# Side-chain changes in a minibinder against 2-amino-1-hydroxyethylphosphonate dioxygenase

The target is 2-amino-1-hydroxyethylphosphonate dioxygenase (glycine-forming) from Pseudomonadota.

Target sequence: MGLRLADIEKLFRDHGHIAYSGEGVSQLEHALQSAMQGEQEGAEEPLIVAALLHDLGHLLNLQGETPTARGIDDQHQYFAIPFIRPLFGPEVIEPIRLHVDAKRALCSLEPDYYEALSEDSKRSLTLQGGIYTQAETDAFLEKPFAEEAIRLRRWDDGAKVAGLATPPLAHYLAMVERCKL

Starting minibinder sequence: QTEIEAFLEDLKQFLIIIMRIFGLSKEEAEKEAKKIVKDVAKSVDEDDPQAKMNKLLAKVLKTLAKIKKKLSQ

Structure prediction before any mutation:
Amino acid sequence: MGLRLADIEKLFRDHGHIAYSGEGVSQLEHALQSAMQGEQEGAEEPLIVAALLHDLGHLLNLQGETPTARGIDDQHQYFAIPFIRPLFGPEVIEPIRLHVDAKRALCSLEPDYYEALSEDSKRSLTLQGGIYTQAETDAFLEKPFAEEAIRLRRWDDGAKVAGLATPPLAHYLAMVERCKL
Amino acid sequence: QTEIEAFLEDLKQFLIIIMRIFGLSKEEAEKEAKKIVKDVAKSVDEDDPQAKMNKLLAKVLKTLAKIKKKLSQ
């Protein structure tokens, strides 16, 4: 059964305090900061919702699988998709699915982007297949929602500021409800 | 129809991740995931796409729970 709004709230409440990649923020703080960057840029609500939910796979999978979670972290963009595709249109789903591809493309397009990645992001990049070739980058850029995935990826990269004030989860859950099919 | 095909691929990728956690190789995980998705897809008689996706997911989760229970015994 697909997730309900209450299920999403429960995942963040029960598991959102788990550390995000040693960056000094929790998974919940990372999700809120990602959504807030989208909102501050004036993005449409579906993309803000995609930002809130992009790491939901980490919350779903952390239950009882810690030693092997590293391999799932490399595929977190896919793990949650079956639970949320019944709820949302492609404008929410596709940026989430593509945001790791966007990292691989950005590393190819912008050498400074690669250099600025955290150590954890560089390690996961290798496990995810490395920097895209030019041909792979060109193919990615032709996909629907590729630009949205790139925007989401930049917010993801910036969502690790310890102690940063954000709107509360309830603010973004209201957007989630409005974007449901 | 295209939405259901995308969803079945979502389920397959999800199952591959879980099967790798269970210790299967990439090739074994893909084989098992394809089999489970094929069997589950045949078992759901539903015309509404949203309801069909929910039923497909529910059956996949039940199958995984049985597998996980066997592995823990």
């Amino acid at each position: 059964m697909g997730l309900r709004l209450a299920d999403i709230e429960k995942l963040f409440r029960d598991h959102g305090h788990i550390a995000y990649s040693g960056e000094g923020v929790s998974q919940l703080e990372h999700a809120l900061q990602s959504a807030m960057q989208g909102e501050q840029e004036g993005a449409e609500e579906p993309l803000i919702v995609a930002a809130l939910l992009h790491d939901l796979g980490h919350l779903l999978n952390l239950q009882g699988e810690t030693p092997t979670a590293r391999g799932i972290d490399d595929q977190h963009q896919y793990f949650a998709i079956p639970f949320i595709r019944p709820l949302f249109g492609p404008e929410v789903i596709e940026p989430i699915r593509l945001h790791v591809d966007a990292k691989r493309a950005l590393c190819s397009l912008e050498p400074d982007y690669y250099e600025a990645l955290s150590e954890d992001s560089k390690r996961s990049l290798t496990l995810q297949g490395g920097i895209y070739t030019q041909a792979e980058t060109d193919a990615f850029l032709e996909k629907p929602f590729a630009e949205e995935a790139i925007r989401l990826r930049r917010w993801d990269d910036g969502a690790k500021v310890a102690g940063l004030a954000t709107p509360p989860l309830a603010h973004y859950l209201a957007m989630v409800e409005r974007c449901k099919l | 129809q295209t939405e259901i095909e995308a969803f079945l691929e979502d389920l397959k990728q999800f199952l591959i991740i879980i099967m790798r956690i269970f210790g299967l190789s990439k090739e074994e995980a893909e084989k098992e995931a394809k089999k489970i998705v094929k069997d589950v897809a045949k078992s759901v008689d539903e015309d509404d796409p949203q309801a069909k996706m929910n039923k497909l997911l529910a059956k996949v989760l039940k199958t995984l729970a049985k597998i996980k229970k066997k592995l823990s015994q």

All structures and effects on binding described here are computed by a structure prediction model, not measured in a laboratory.

## Trial 1: L57G

Leu57, in helix 3 of the binder, rests against the target's Met1, Pro82 and Phe83. Changing it to glycine is predicted to destabilize the complex severely, and the starting design remains the running best.

The variant cannot be placed reliably on the target. Glycine removes a side chain from a nonpolar patch and also tends to loosen helices, so both lost packing and a less stable fold may contribute.

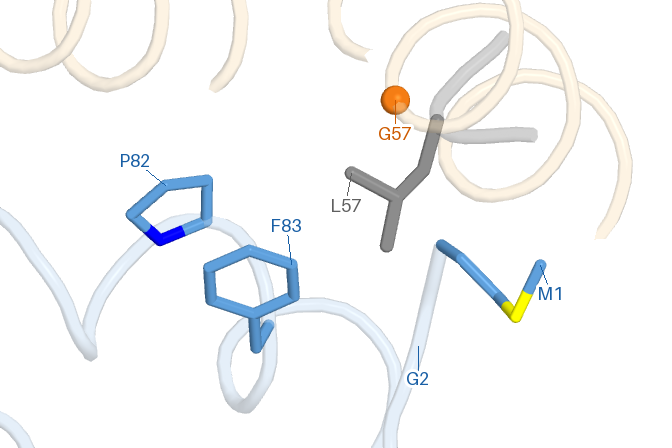
L57G beside target Met1, Gly2, Pro82 and Phe83, with the old side chain in gray, the new residue in orange and target residues in blue. Only one of the repeated predictions is pictured each time, with dashes for its possible hydrogen bonds; the text counts only contacts that most of the models share.

## Trial 2: I17L, I21E, Q50F and A58L

In binder helix 1, Ile17 lies against target Gln75 and Phe79, while Ile21 grazes target Asn61, Glu65 and Ile72. In helix 3, Gln50 meets target Pro86 and Ala58 brushes target Met1. With all four changed, the design is predicted to bind far worse.

No dependable binding geometry emerges. A glutamate near target Glu65 could be repelled, and the larger residues in helix 3 could crowd the interface, but these possibilities cannot be separated.

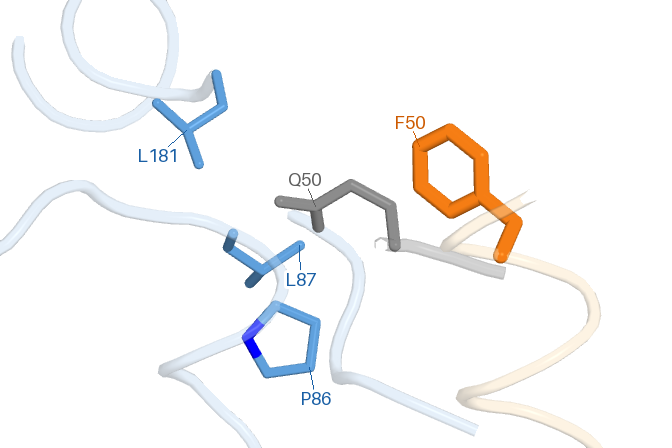
Q50F, overlaid on the earlier design's pose, with target Pro86, Leu87 and Leu181.

## Trial 3: Q13L

Gln13, in binder helix 1, leans on the target's Tyr78. Leucine here is predicted to improve binding, and Q13L enters the running best.

Leu13 keeps the same partner. The likely gain is in the quality of the contact: a hydrocarbon side chain suits an aromatic ring and costs less to withdraw from water than an amide.

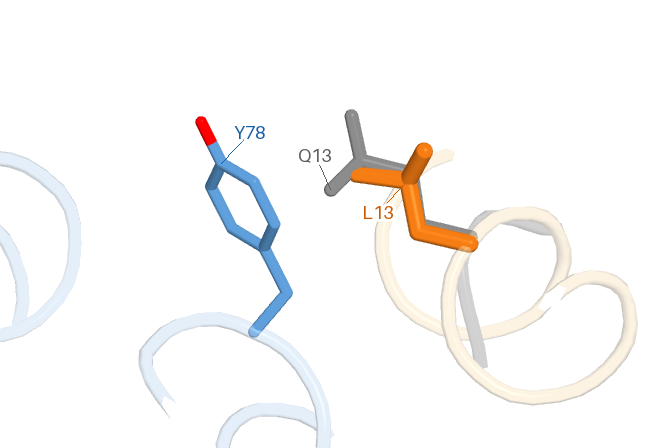
Q13L next to target Tyr78.

## Trial 4: F7L, F14M, I17V and L61F

Along binder helix 1, Phe7 covers target Pro82, Arg85 and Pro86; Phe14 sits against target Phe79, Pro82 and Phe83; and Ile17 meets target Gln75 and Phe79. Leu61, in helix 3, also touches target Phe83. Together the changes are expected to hurt greatly, and none is kept.

The binder's placement becomes uncertain. All the replacements are hydrophobic, which suggests that this surface needs particular shapes as well as nonpolar character.

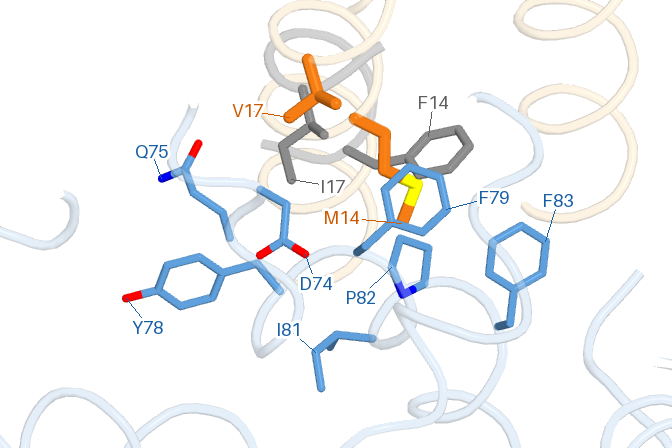
F14M and I17V, superimposed on the earlier design's pose, with target Asp74, Gln75, Tyr78, Phe79, Ile81, Pro82 and Phe83.

## Trial 5: N54D

Asn54, in binder helix 3, touches target Met1 and forms a hydrogen bond with the backbone of target Gly2. Aspartate is predicted to impair binding sharply, so asparagine stays.

There is no trustworthy pose to inspect. The two residues are nearly the same size, but aspartate lacks the amide's hydrogen bond donor and carries a charge. Losing that donor, or partly burying the charge, is a plausible cause.

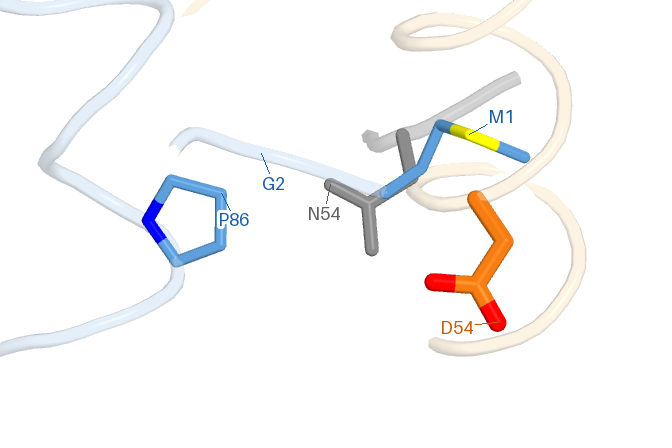
N54D with target Met1, Gly2 and Pro86.

## Trial 6: A6G, L13F, F14W and I21M

These changes all fall in binder helix 1. Leu13 contacts target Tyr78, and Phe14 contacts target Phe79, Pro82 and Phe83. Ala6 only skims target Arg85, as Ile21 does target Asn61 and Gln63. The variant is predicted to bind much worse than the running best and is dropped.

Its position on the target is unresolved. Bulkier side chains at 13 and 14 may overfill the interface, and glycine may weaken the helix, though no change is isolated.

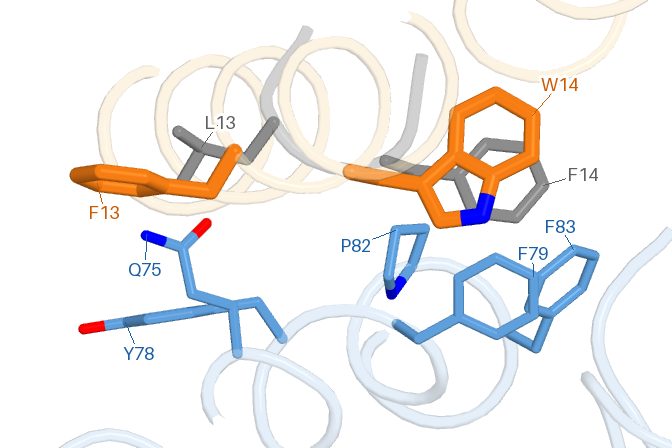
F14W and L13F with target Gln75, Tyr78, Phe79, Pro82 and Phe83.

## Trial 7: Q1M, F7R, M19Y and I21Q

The binder's terminal Gln1 and helix 1 residue Met19 have no lasting target contact. Phe7 lies across target Pro82, Arg85 and Pro86, and Ile21 grazes target Asn61 and Gln63. The combination is predicted to destabilize the complex strongly and is set aside.

Arg7 hardly reaches the ring's former partners, while Gln21 hydrogen bonds to target Asn61 and rests on target Gln63. Binder Ala6 and Ile17 gain contact with target Arg85 and Tyr78, respectively. However, binder Leu11 leaves target Pro82, Met53 leaves target Arg85, and Gln50 loses a hydrogen bond to the backbone of target Pro86. Exchanging a ring for a positive charge beside target Arg85 is a likely contributor.

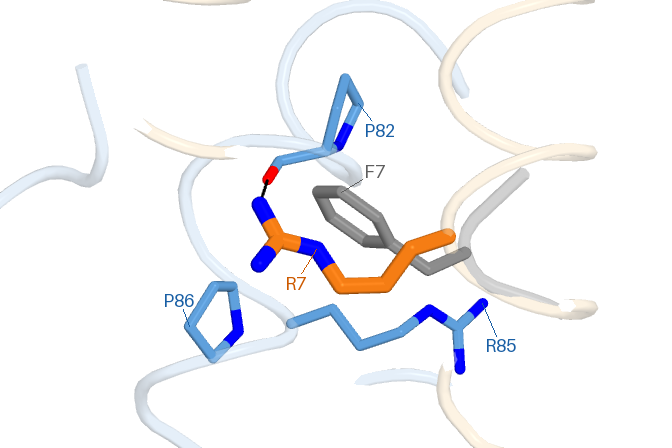
F7R with target Pro82, Arg85 and Pro86.

## Trial 8: A6L, F7H, I18V and E27K

In binder helix 1, Ala6 brushes target Arg85, Phe7 spans target Pro82, Arg85 and Pro86, and Ile18 meets target Phe79. Glu27, in helix 2, has no steady partner on the target. These changes are expected to hurt badly, leaving the running best as it is.

The binder shifts. Leu6 settles against target Arg85 and Val18 still reaches target Phe79, but His7 retains only target Pro86. The smaller, more polar ring may cover this patch poorly, although the other changes could share the blame.

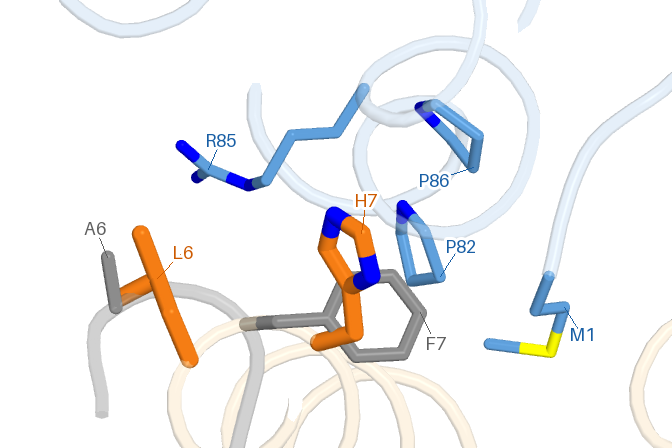
F7H and A6L with target Met1, Pro82, Arg85 and Pro86.

## Trial 9: F7Y

This change adds a hydroxyl to binder Phe7, which sits on target Pro82, Arg85 and Pro86. Predicted binding is about the same, and phenylalanine is retained.

Tyr7 preserves the packing and adds a hydrogen bond to the backbone of target Pro82. That bond may merely repay the cost of taking the hydroxyl out of water.

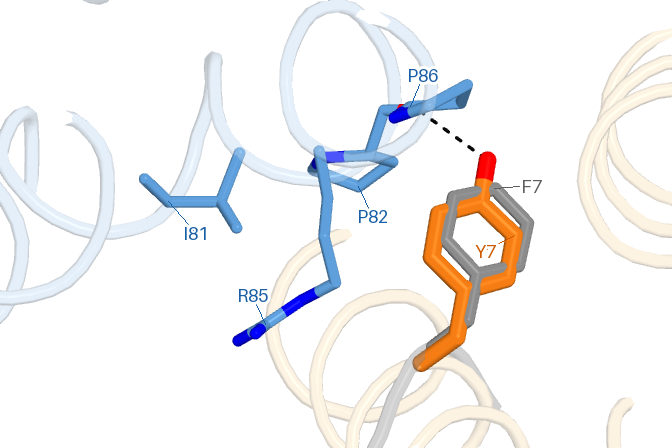
F7Y with target Ile81, Pro82, Arg85 and Pro86.

## Trial 10: I21Q, D45S, D48A and K68R

Binder Ile21 makes glancing contact with Asn61 and Gln63 in a target loop. The binder's loop residues Asp45 and Asp48, and Lys68 in helix 3, make no sustained contact. The set is predicted to stabilize the complex, and all four changes join Q13L in the running best.

Gln21 forms a hydrogen bond with target Asn61, while the other new residues remain off the interface. An amide plausibly suits this polar loop better than isoleucine does. Still, removing two negative charges may also matter, and the same bond does not rescue the variant in trial 7, so the credit belongs to the group.

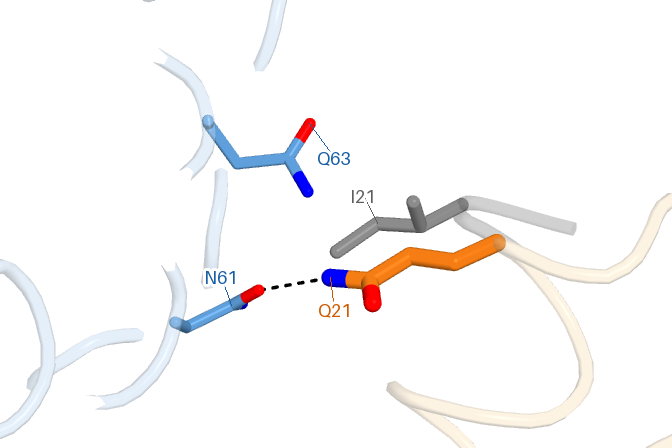
I21Q with target Asn61 and Gln63.

## Trial 11: K31R

Lys31, in binder helix 2, has no regular contact with the target. Arginine is expected neither to help nor to hurt, and is not adopted. It likewise finds no partner, and conserving the charge probably leaves the binder's surface much as it was.

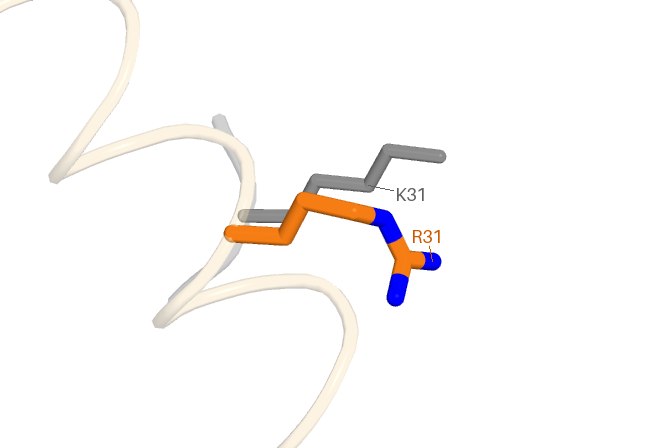
K31R, with no target residue near enough to be drawn.

## Trial 12: F7R, I17L, N54D and L71A

Binder Phe7 covers target Pro82, Arg85 and Pro86, and Ile17 touches target Gln75 and Phe79. In helix 3, Asn54 bonds to the backbone of target Gly2, while Leu71 has no stable target contact. Changing them together is predicted to impair binding heavily, and the running best stands.

In a shifted pose, Arg7 holds only target Pro86, Leu17 keeps isoleucine's partners, and Asp54 rests on target Met1 and hydrogen bonds to its backbone. Binder Ala6, Val60 and Leu61 pick up target Arg85, Phe83 and Leu3, respectively, but Leu11 loses target Pro82 and Met53 loses target Arg85 and Pro86. Given trial 5, N54D could account for much of the decline, with F7R possibly adding to it.

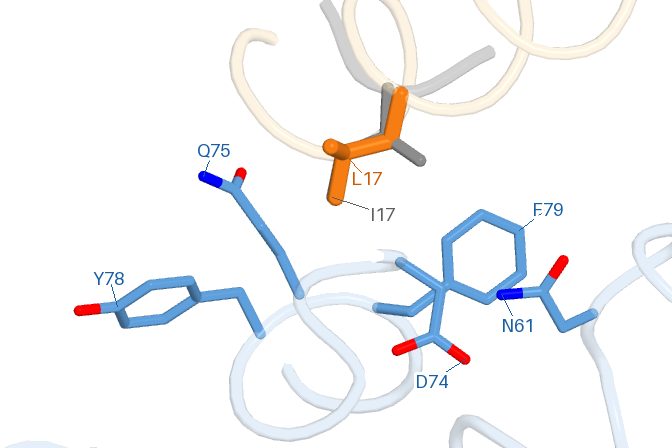
I17L with target Asn61, Asp74, Gln75, Tyr78 and Phe79.

## Trial 13: F7Y

Tyrosine again replaces binder Phe7 over target Pro82, Arg85 and Pro86, now alongside the changes from trial 10. The complex is predicted to be about equally stable, so Phe7 stays.

The ring contacts persist, and the hydrogen bond to the backbone of target Pro82 reappears. The six-membered ring common to both residues seems to do the useful work.

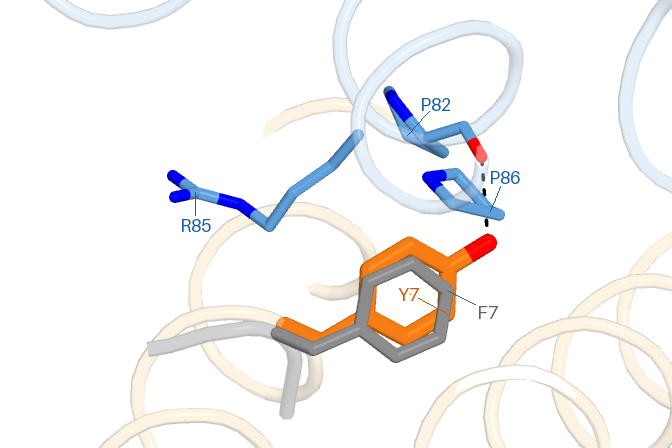
F7Y with target Pro82, Arg85 and Pro86.

## Trial 14: K70R

Lys70 lies near the end of binder helix 3 without steadily touching the target. Arginine leaves predicted binding essentially unchanged and is not carried forward. Arg70 also stays clear of the target, so its extra hydrogen bonding capacity presumably adds nothing to the interface.

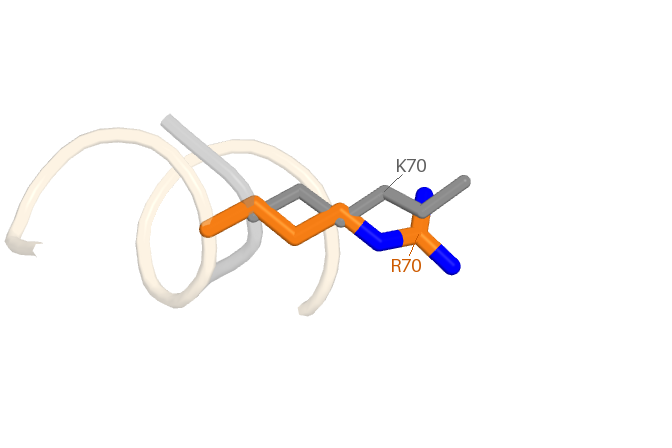
K70R, with no target residue within drawing range.

## Trial 15: A6L

Ala6, in binder helix 1, only just reaches target Arg85. With leucine there, the design is predicted to bind about as well as the running best, which keeps alanine.

Leu6 makes the same faint contact, as might be expected at the rim of an interface. This suggests that A6L alone does not explain the loss in trial 8.

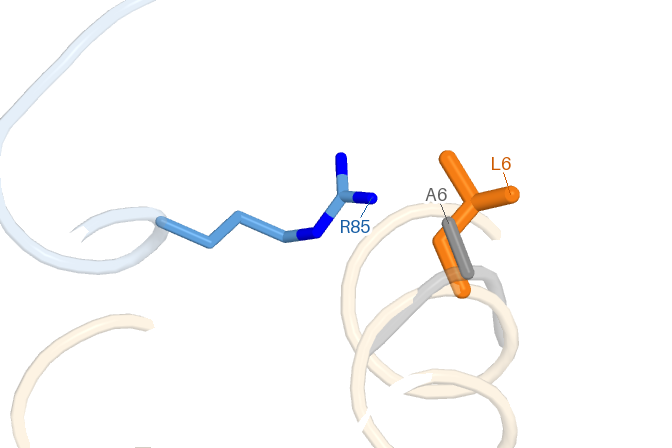
A6L next to target Arg85.

## Trial 16: F7M, Q21R, Q50N and L61V

In binder helix 1, Phe7 rests on target Pro82, Arg85 and Pro86, and Gln21 bonds to target Asn61. In helix 3, Gln50 hydrogen bonds to the backbone of target Pro86 and touches target Leu181, while Leu61 meets target Phe83. The changes are predicted to destabilize the complex greatly and are discarded.

No reliable arrangement is found. Shorter side chains at 50 and 61 may fail to reach their partners, methionine lacks the ring, and arginine may not reproduce glutamine's bond. Their individual shares are unknown.

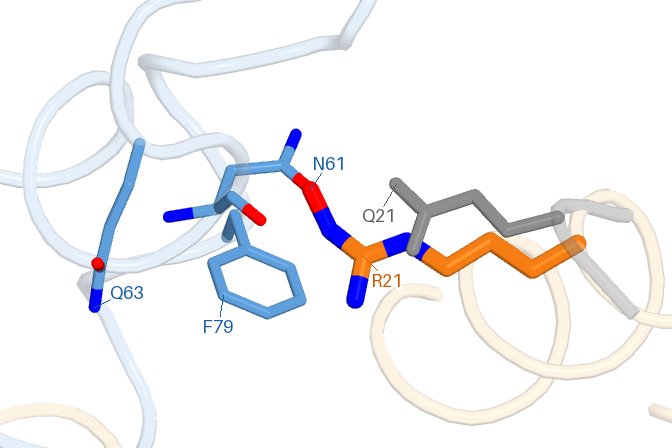
Q21R with target Asn61, Gln63 and Phe79.

## Trial 17: N54D

In the running best, binder Asn54 engages the target through its hydrogen bond to the Gly2 backbone. Aspartate, introduced alone, is once more expected to hurt severely and is rejected.

The binder again lacks a convincing placement. The same result in two backgrounds strengthens the inference that this site favors a neutral amide over a carboxylate.

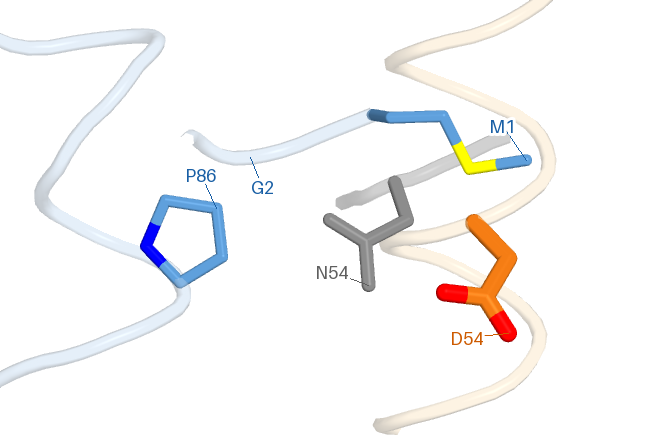
N54D, laid over the earlier design's pose, with target Met1, Gly2 and Pro86.

## Trial 18: E30K

Glu30, in binder helix 2, forms no persistent target contact. Reversing its charge is predicted to make little difference to binding, and glutamate remains. Lys30 gains no partner either, and is probably too far from the interface for its charge to matter.

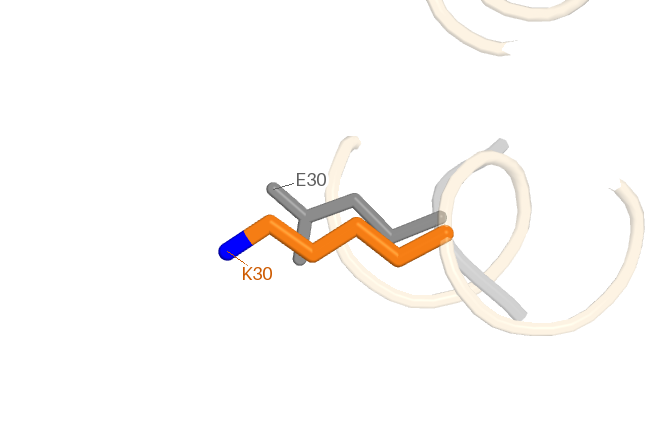
E30K, with no target residue close enough to show.

## The resulting design

The best design overall comes from trial 10 and carries Q13L, I21Q, D45S, D48A and K68R. It is predicted to bind better than the starting design, and its interface is modelled with confidence.

Final sequence: QTEIEAFLEDLKLFLIIIMRQFGLSKEEAEKEAKKIVKDVAKSVSEDAPQAKMNKLLAKVLKTLAKIRKKLSQ

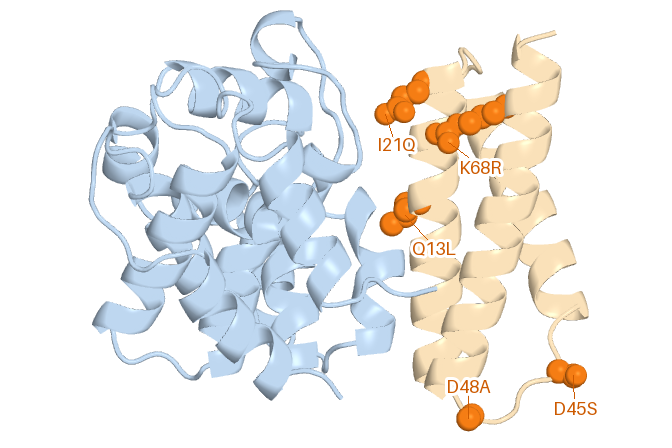
The whole final complex, with the target in pale blue, the binder in pale orange and side chains that differ from the start as orange spheres.

## What this target wants from a binder

The predictions favor closely fitted nonpolar side chains from binder helices 1 and 3 against the target's helical surface from Tyr78 to Pro86. At binder position 7, phenylalanine or tyrosine serves about equally over target Pro82, Arg85 and Pro86. Leucine is preferred to glutamine at 13, beside target Tyr78, and strongly preferred to glycine at 57. Binder Leu11, Phe14, Ile17, Ile18, Met53 and Leu61 complete the modelled packing, although none is tested alone.

Around this core, the predictions favor polar groups with specific partners. The clearest case is binder Asn54, whose amide meets the backbone of target Gly2. The best design also pairs binder Gln21 with target Asn61, binder Gln50 with the backbone of target Pro86, and binder Asp10 with target Arg85 in a salt bridge, though their separate contributions are unknown.

The changes most clearly disfavored are aspartate at 54 and glycine at 57. Arginine, histidine, leucine or methionine at 7, and reshaped side chains at 14, 17 or 61, also call for caution, but are seen only in combinations predicted to bind far worse. Single changes away from the interface, at 30, 31 and 70, offer no predicted gain.